Q: The target is a GIY-YIG nuclease family protein from a Bacteroidia bacterium: MGWLYILYSKKADRFYIGSTAYPVEQRLRKHLTNHRGYTSRFKDWVIAYKELYGTYNEARKREMELKRSKDR

The starting binder is a nanobody: QVQLVESGGGSVQAGGSLRLSCAASGRTRSIFGMAWFRQAPGKERENVAVILRIIGKTYYAESVKGRFTISRDNAKNTVYLQMNSLKPEDTAVYYCAAAHELYEDYTLPELYDYWGQGTQVTVSS

How does it sit on the target?

A: It has no reliably predicted position. Structures and binding outcomes here are all computed, and none is measured. Numbering runs sequentially along each chain, without an antibody scheme. Each mutant is built on and compared with the baseline, the best design so far.

Q: Does the binder bind better with p.His100Gly/p.Glu101Arg?

A: No, predicted binding is worse. These edits remove a ring and reverse a charge in CDR3, the third binding loop. Neither design docks convincingly, so contacts cannot explain the decline.

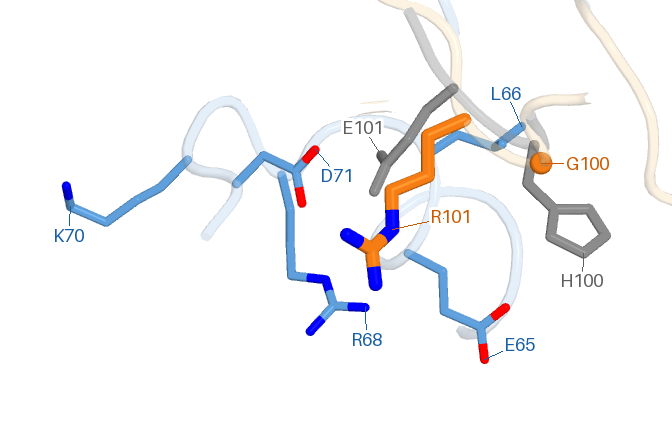
The p.His100Gly/p.Glu101Arg site near target Glu65, Leu66 and Asp71, with the old binder overlaid on the new pose, old side chains gray, new ones orange and target residues blue. These views use one predicted model apiece and draw its polar contacts as dashes; the text goes by what most predictions agree on, which may be fewer bonds.

Q: If it carried p.Ile55Leu/p.Tyr106Leu, would binding get stronger?

A: No, it is expected to weaken. A hydrophobic side chain changes shape in CDR2, and CDR3 loses an aromatic ring. The placement remains uncertain, as does the cause.

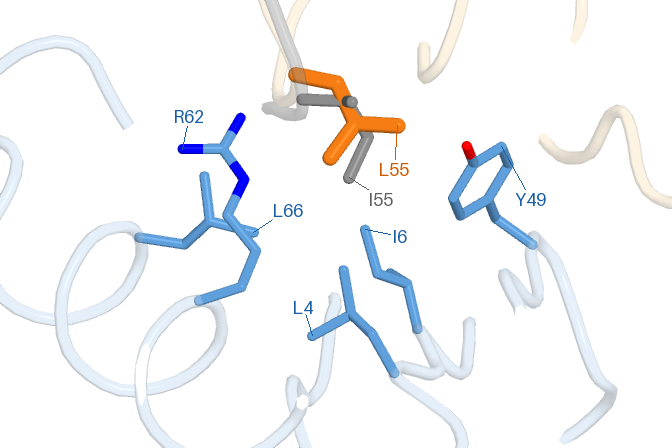
The p.Ile55Leu edit with target Ile6, Tyr49, Arg62 and Leu66.

Q: Does p.Ser30Trp/p.Phe32Tyr retain, exceed or fall short of the baseline's binding?

A: It falls short in the prediction. CDR1 gains a bulky indole and a phenolic hydroxyl, but there is no dependable interface to interpret.

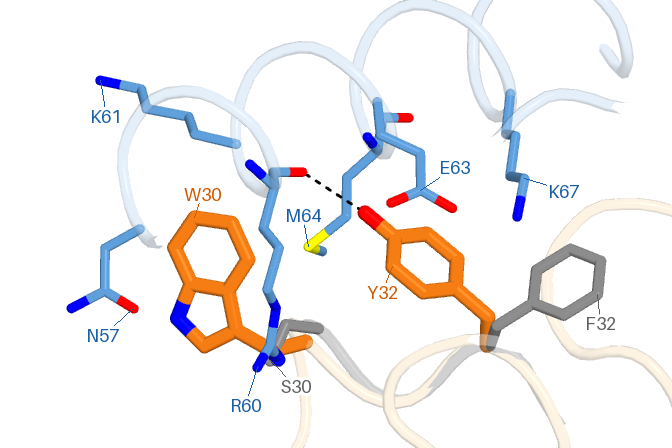
The p.Ser30Trp/p.Phe32Tyr edits, overlaid on the new pose, with target Arg60, Lys61 and Met64.

Q: Would p.Phe32Tyr/p.Ile55Phe lose grip on the target?

A: Yes, its modelled grip loosens. Enlarging these CDR1 and CDR2 side chains leaves the pose unresolved, and the starting design remains the baseline.

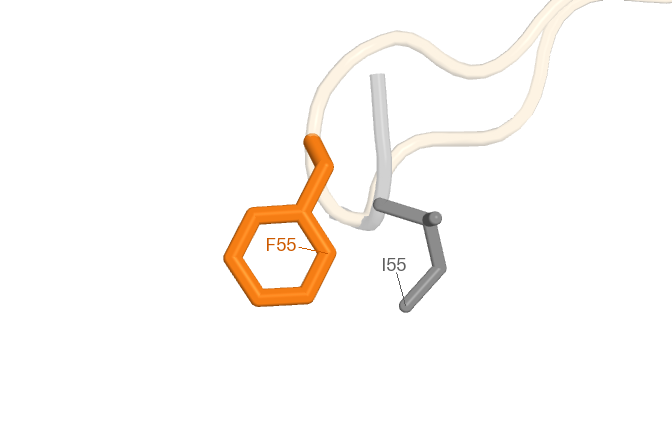
The p.Ile55Phe edit, overlaid on the new pose, with no target residue close enough to draw.

Q: Is binding better with p.Ser30Thr/p.Tyr103Asn?

A: Yes, predicted binding improves, and both edits carry forward. A defined pose now appears. In CDR1, Thr30 nestles against target Tyr8, Asp13, Arg14 and Phe15 and hydrogen-bonds to Asp13. Threonine keeps serine's hydroxyl and adds a methyl, which may suit this partly polar, partly aromatic patch. In CDR3, Asn103 touches target Ile47, hydrogen-bonds to its backbone and pairs backbone to backbone with target Ala48. Either edit could be responsible.

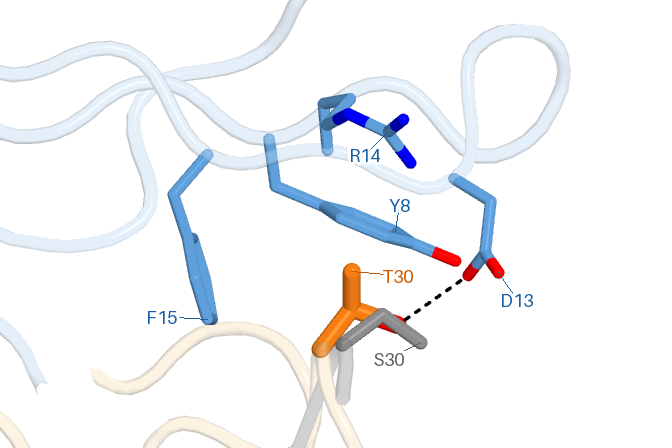
The p.Ser30Thr edit with target Tyr8, Asp13, Arg14 and Phe15.

Q: Would p.Arg29Gln/p.Leu52Phe strengthen binding?

A: No, computed binding weakens sharply. In the baseline, Arg29 of CDR1 forms a salt bridge with target Asp13, despite the nearby positive charge of target Arg14, and Leu52 of CDR2 rests on target Tyr49. The mutant has no settled pose, perhaps through lost charge, added bulk or both.

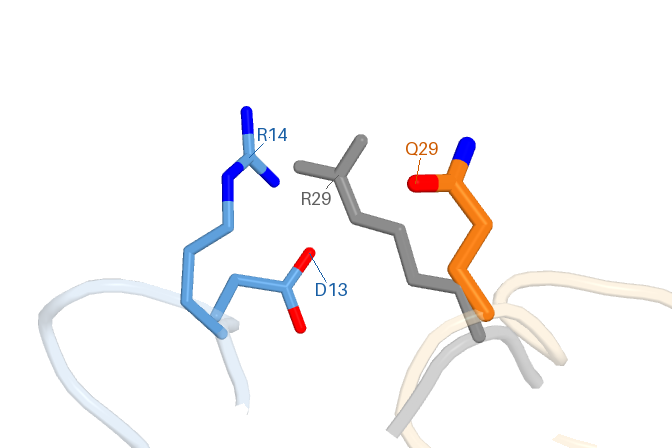
The p.Arg29Gln edit with target Asp13 and Arg14.

Q: How does p.Arg29Asp/p.Asn103Trp compare with the baseline?

A: Its predicted binding falls far short, and its placement becomes unreliable. Binder Asp29 would bring a negative charge toward target Asp13, where arginine offers attraction. Tryptophan may also be too large for asparagine's place beside target Ile47 and Ala48.

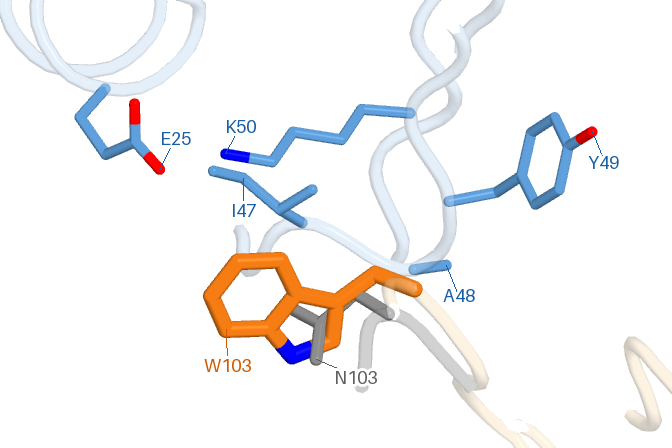
The p.Asn103Trp edit with target Ile47, Ala48, Tyr49 and Lys50.

Q: Would p.Ile54Val/p.Ile55Gly loosen the grip?

A: Yes, the modelled grip loosens greatly. These CDR2 isoleucines cover a hydrophobic patch: Ile54 meets target Ile6, Phe15 and Leu66, while Ile55 meets target Ile6 and Tyr49 and hydrogen-bonds through its backbone to target Arg62. Shortening one side chain and deleting the other plausibly removes too much packing, and no clear pose survives.

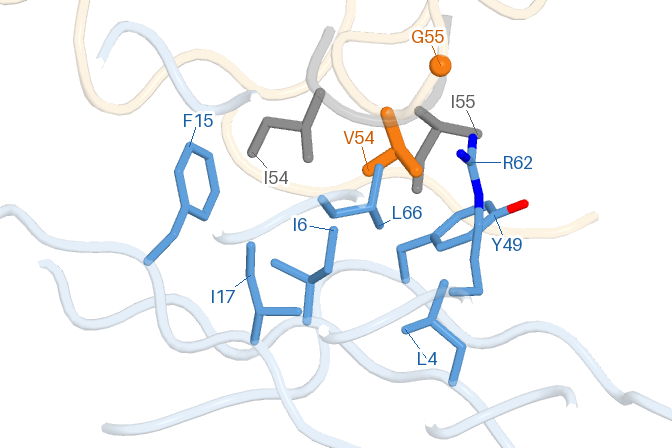
The p.Ile54Val/p.Ile55Gly edits, laid onto the earlier pose, with target Ile6, Phe15, Tyr49 and Leu66.

Q: Does p.Leu102Glu improve binding?

A: No, predicted binding is far worse, with no trustworthy pose. Leu102 in CDR3 shares a backbone hydrogen bond with Ala48 on a target strand. Glutamate could make the same bond, so the likely trouble is its charge, which is costly to shield from water at an interface.

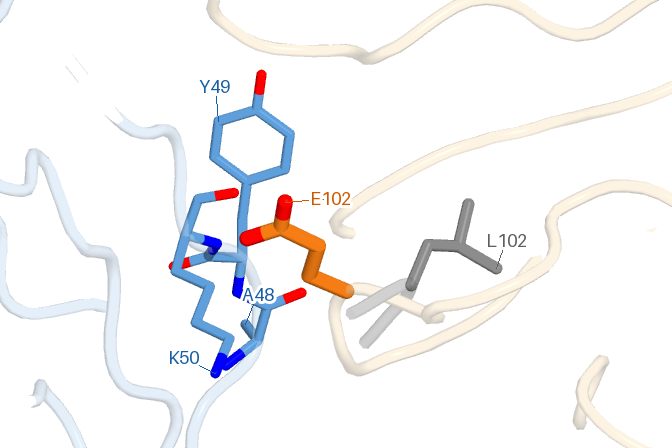
The p.Leu102Glu edit, laid onto the earlier pose, with target Ala48, Tyr49 and Lys50.

Q: With p.Ala99Gly/p.Leu102Phe, would binding get stronger?

A: Yes, it is predicted to strengthen, making this the baseline. Binder Phe102 keeps the backbone bond to target Ala48 and adds contact with target Tyr49, while binder position 99 has no lasting contact before or after. Aromatic packing or a more flexible CDR3 may outweigh the losses: binder Glu101 leaves target Val46, and binder Asn103 gives up its packing and hydrogen bond with target Ile47.

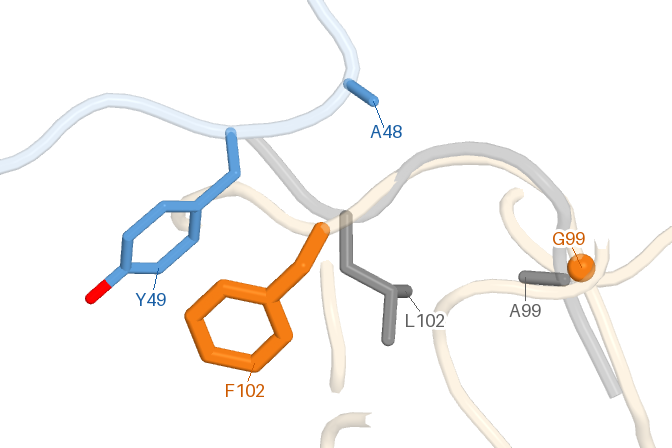
The p.Ala99Gly/p.Leu102Phe edits with target Ala48 and Tyr49.

Q: Does p.Arg29Lys/p.Phe102Tyr match, beat or trail that baseline?

A: It trails far behind in computed binding. Binder Lys29 only grazes target Phe15, losing arginine's salt bridge to target Asp13, whereas Tyr102 keeps phenylalanine's contacts. New bonds from binder Arg53 to target Asp71 do not compensate. Positive charge alone may be insufficient at position 29, though tyrosine's hydroxyl could also carry a cost.

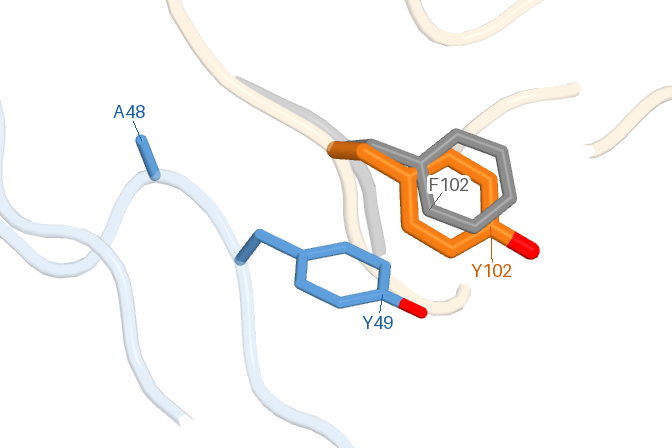
The p.Phe102Tyr edit with target Ala48 and Tyr49.

Q: Would the binder lose grip with p.Arg27Glu/p.Ile54Trp?

A: Yes, a large loss is predicted, and the pose becomes uncertain. Arg27 in CDR1 forms a salt bridge with target Asp13, which glutamate would tend to repel. Tryptophan may also crowd the space binder Ile54 occupies among target Ile6, Phe15, Leu66 and Arg72.

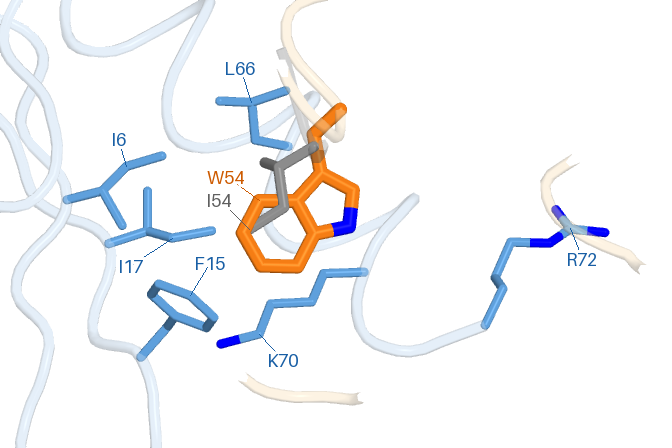
The p.Ile54Trp edit with target Ile6, Phe15, Leu66 and Arg72.

Q: Does it bind better with p.Arg29Ser/p.Ile55Val?

A: No, modelled binding is worse. Binder Ser29 merely brushes target Asp13 and Phe15, with no salt bridge. Val55 keeps the contacts with target Tyr49 and Arg62 but no longer reaches Ile6. Both shorter side chains may contribute, despite a new salt bridge from the binder's framework Arg72 to target Asp71.

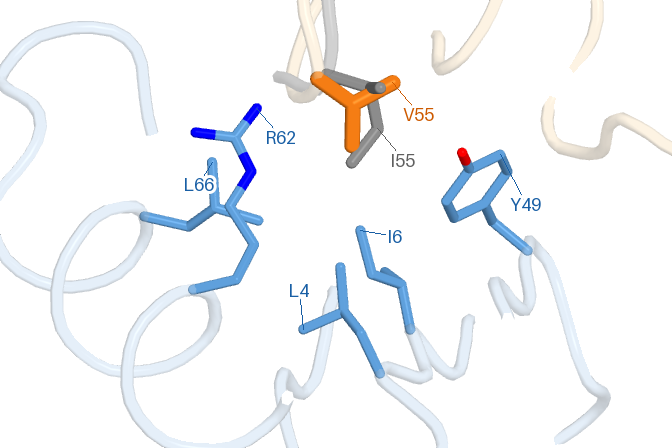
The p.Ile55Val edit with target Ile6, Tyr49 and Arg62.

Q: Would p.Arg27Asp/p.His100Ile make binding stronger?

A: No, it is expected to become much weaker, and the binder cannot be placed reliably. Aspartate puts a like charge where binder Arg27 pairs with target Asp13, and isoleucine replaces the CDR3 histidine lying against target Tyr8. Either change could unsettle the interface.

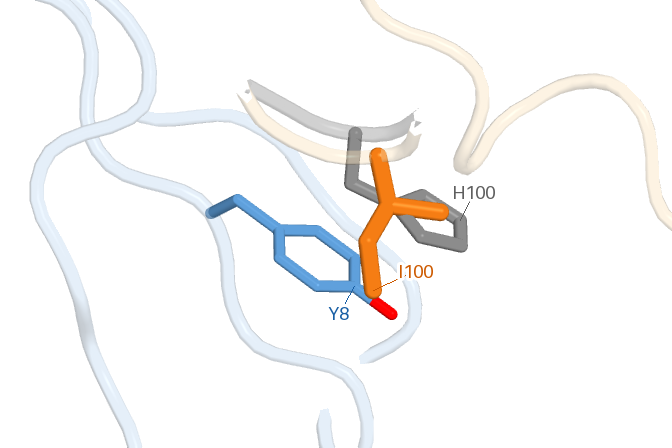
The p.His100Ile edit, laid onto the earlier pose, with target Tyr8.

Q: Where does p.Arg27Gln/p.Arg29His stand against the baseline?

A: It falls far short in predicted binding. Both salt bridges to target Asp13 disappear: binder Gln27 hardly reaches it, although His29 touches it and makes hydrogen bonds. Binder Thr30 also loses its bond to target Asp13 and its packing with Arg14 and Phe15. Neutral hydrogen bonding appears a poor substitute for the arginines.

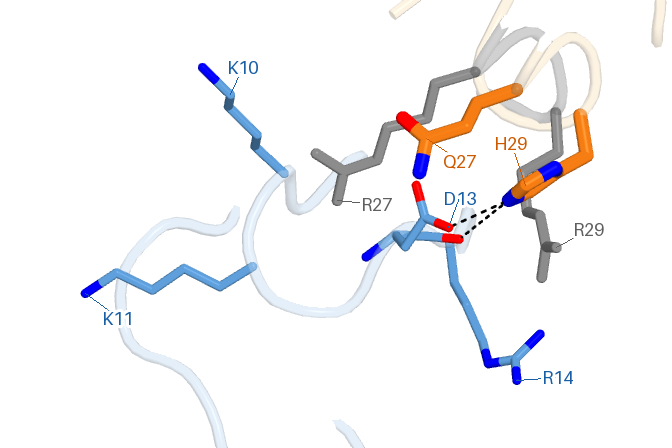
The p.Arg27Gln/p.Arg29His edits with target Lys10, Lys11, Asp13 and Arg14.

Q: Would p.Ile54Val/p.Glu101Val cost the binder grip?

A: No, its predicted grip tightens, and both edits join the baseline. Binder Val54 keeps only target Phe15 among isoleucine's partners, and Val101 lies against target Ala48 as glutamate does. Binder Leu52 and Phe102 lose contact with target Tyr49, and binder Ile55 with target Ile6, so the contacts do not explain the gain. Removing a charge beside the strand may help, but neither edit is tested alone.

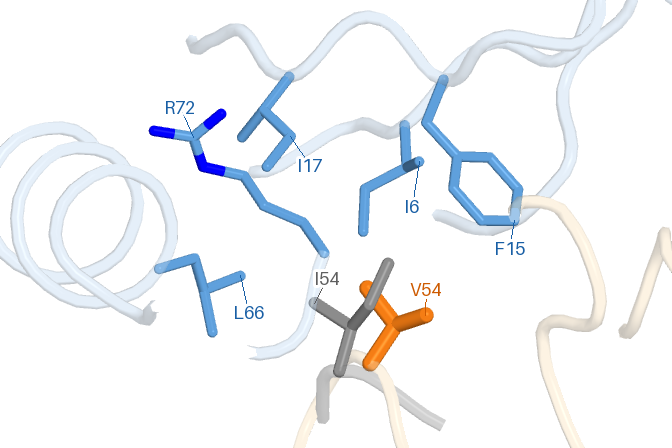
The p.Ile54Val edit with target Ile6, Phe15, Leu66 and Arg72.

Q: Is binding better with p.Glu104Gly?

A: Yes, computed binding is better, and the edit is kept. Neither residue at this CDR3 position touches the target consistently, so the effect seems indirect. Binder Phe32 now meets target Ala48, and binder Asn103 gains packing with target Ile47 and a backbone bond to Ala48. Glycine's flexibility, or the removal of charge, may let the loop settle along the strand.

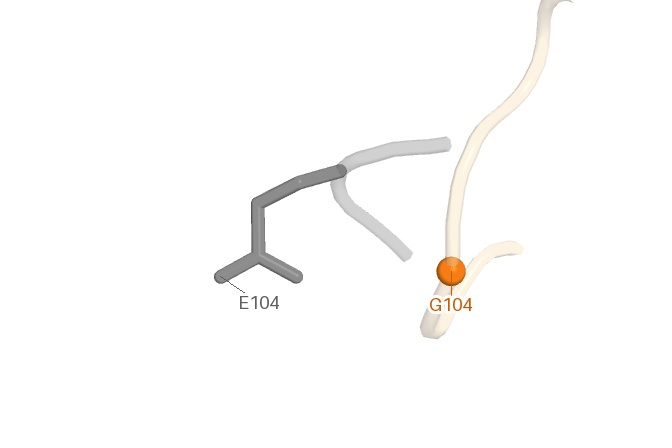
The p.Glu104Gly edit, overlaid on the new pose, with no target residue close enough to draw.

Q: If the binder carried p.Asn103Ile, would binding strengthen?

A: No, predicted binding stays about the same, so asparagine remains. Binder Ile103 spreads across target Ile47, Ala48 and Tyr49 but lacks the backbone bond, and binder Phe32 leaves target Ala48. The added packing seems to roughly offset those losses.

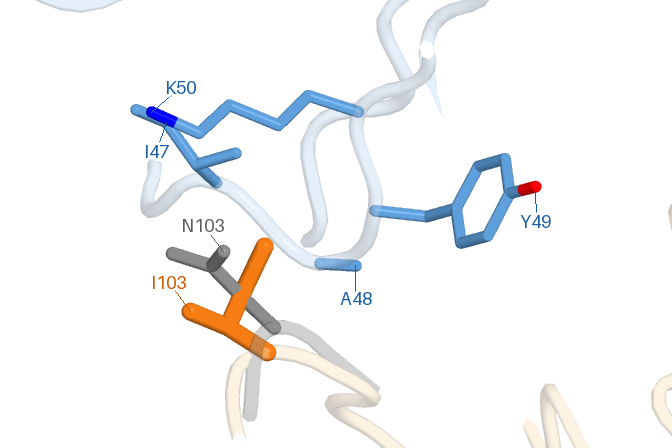
The p.Asn103Ile edit with target Ile47, Ala48, Tyr49 and Lys50.

Q: Which design is best overall?

A: The one carrying p.Ser30Thr/p.Ile54Val/p.Ala99Gly/p.Glu101Val/p.Leu102Phe/p.Tyr103Asn/p.Glu104Gly. It is predicted to bind far better than the start, with a confidently modelled interface.

Its sequence is: QVQLVESGGGSVQAGGSLRLSCAASGRTRTIFGMAWFRQAPGKERENVAVILRVIGKTYYAESVKGRFTISRDNAKNTVYLQMNSLKPEDTAVYYCAAGHVFNGDYTLPELYDYWGQGTQVTVSS

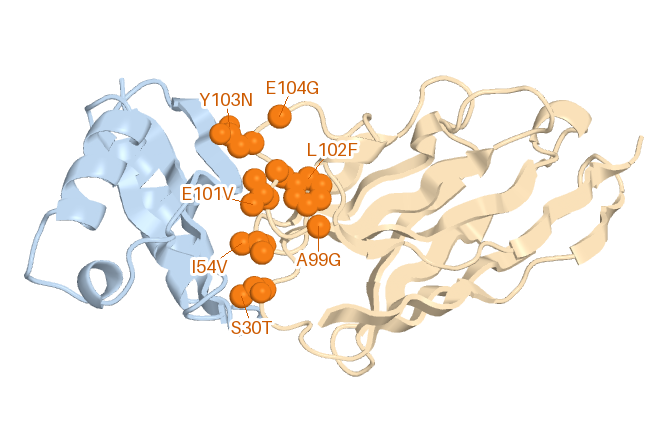
The whole final complex, with the target pale blue, the binder pale orange and side chains that differ from the start as orange spheres.

Q: What does this target want from a binder?

A: In CDR1, the predictions favor arginines at 27 and 29 and a small hydroxyl-bearing threonine at 30. In the final model, Arg27 makes the salt bridge to target Asp13, Thr30 hydrogen-bonds to it, and Arg29 lies against target Arg14 despite their like charges.

They also favor hydrophobic cover for target Ile6, Phe15 and Tyr49, supplied by the binder's aromatic Phe32 and branched Val54 and Ile55. Polar contacts add to this, with binder Lys57 pairing with target Glu51, and binder Arg53 and Arg72 engaging target Asp71.

In CDR3, they favor His100 against target Tyr8, followed by an uncharged stretch: Val101 touches target Ala48, Phe102 and Asn103 bond to its backbone, and glycine sits at 104. Isoleucine serves about as well at 103.

The predictions argue against glutamate at binder positions 102 and 104. They also disfavor replacing Arg27, Arg29, Ile55 or His100, or placing tryptophan at 30, 54 or 103, though those warnings come from paired edits and are less certain.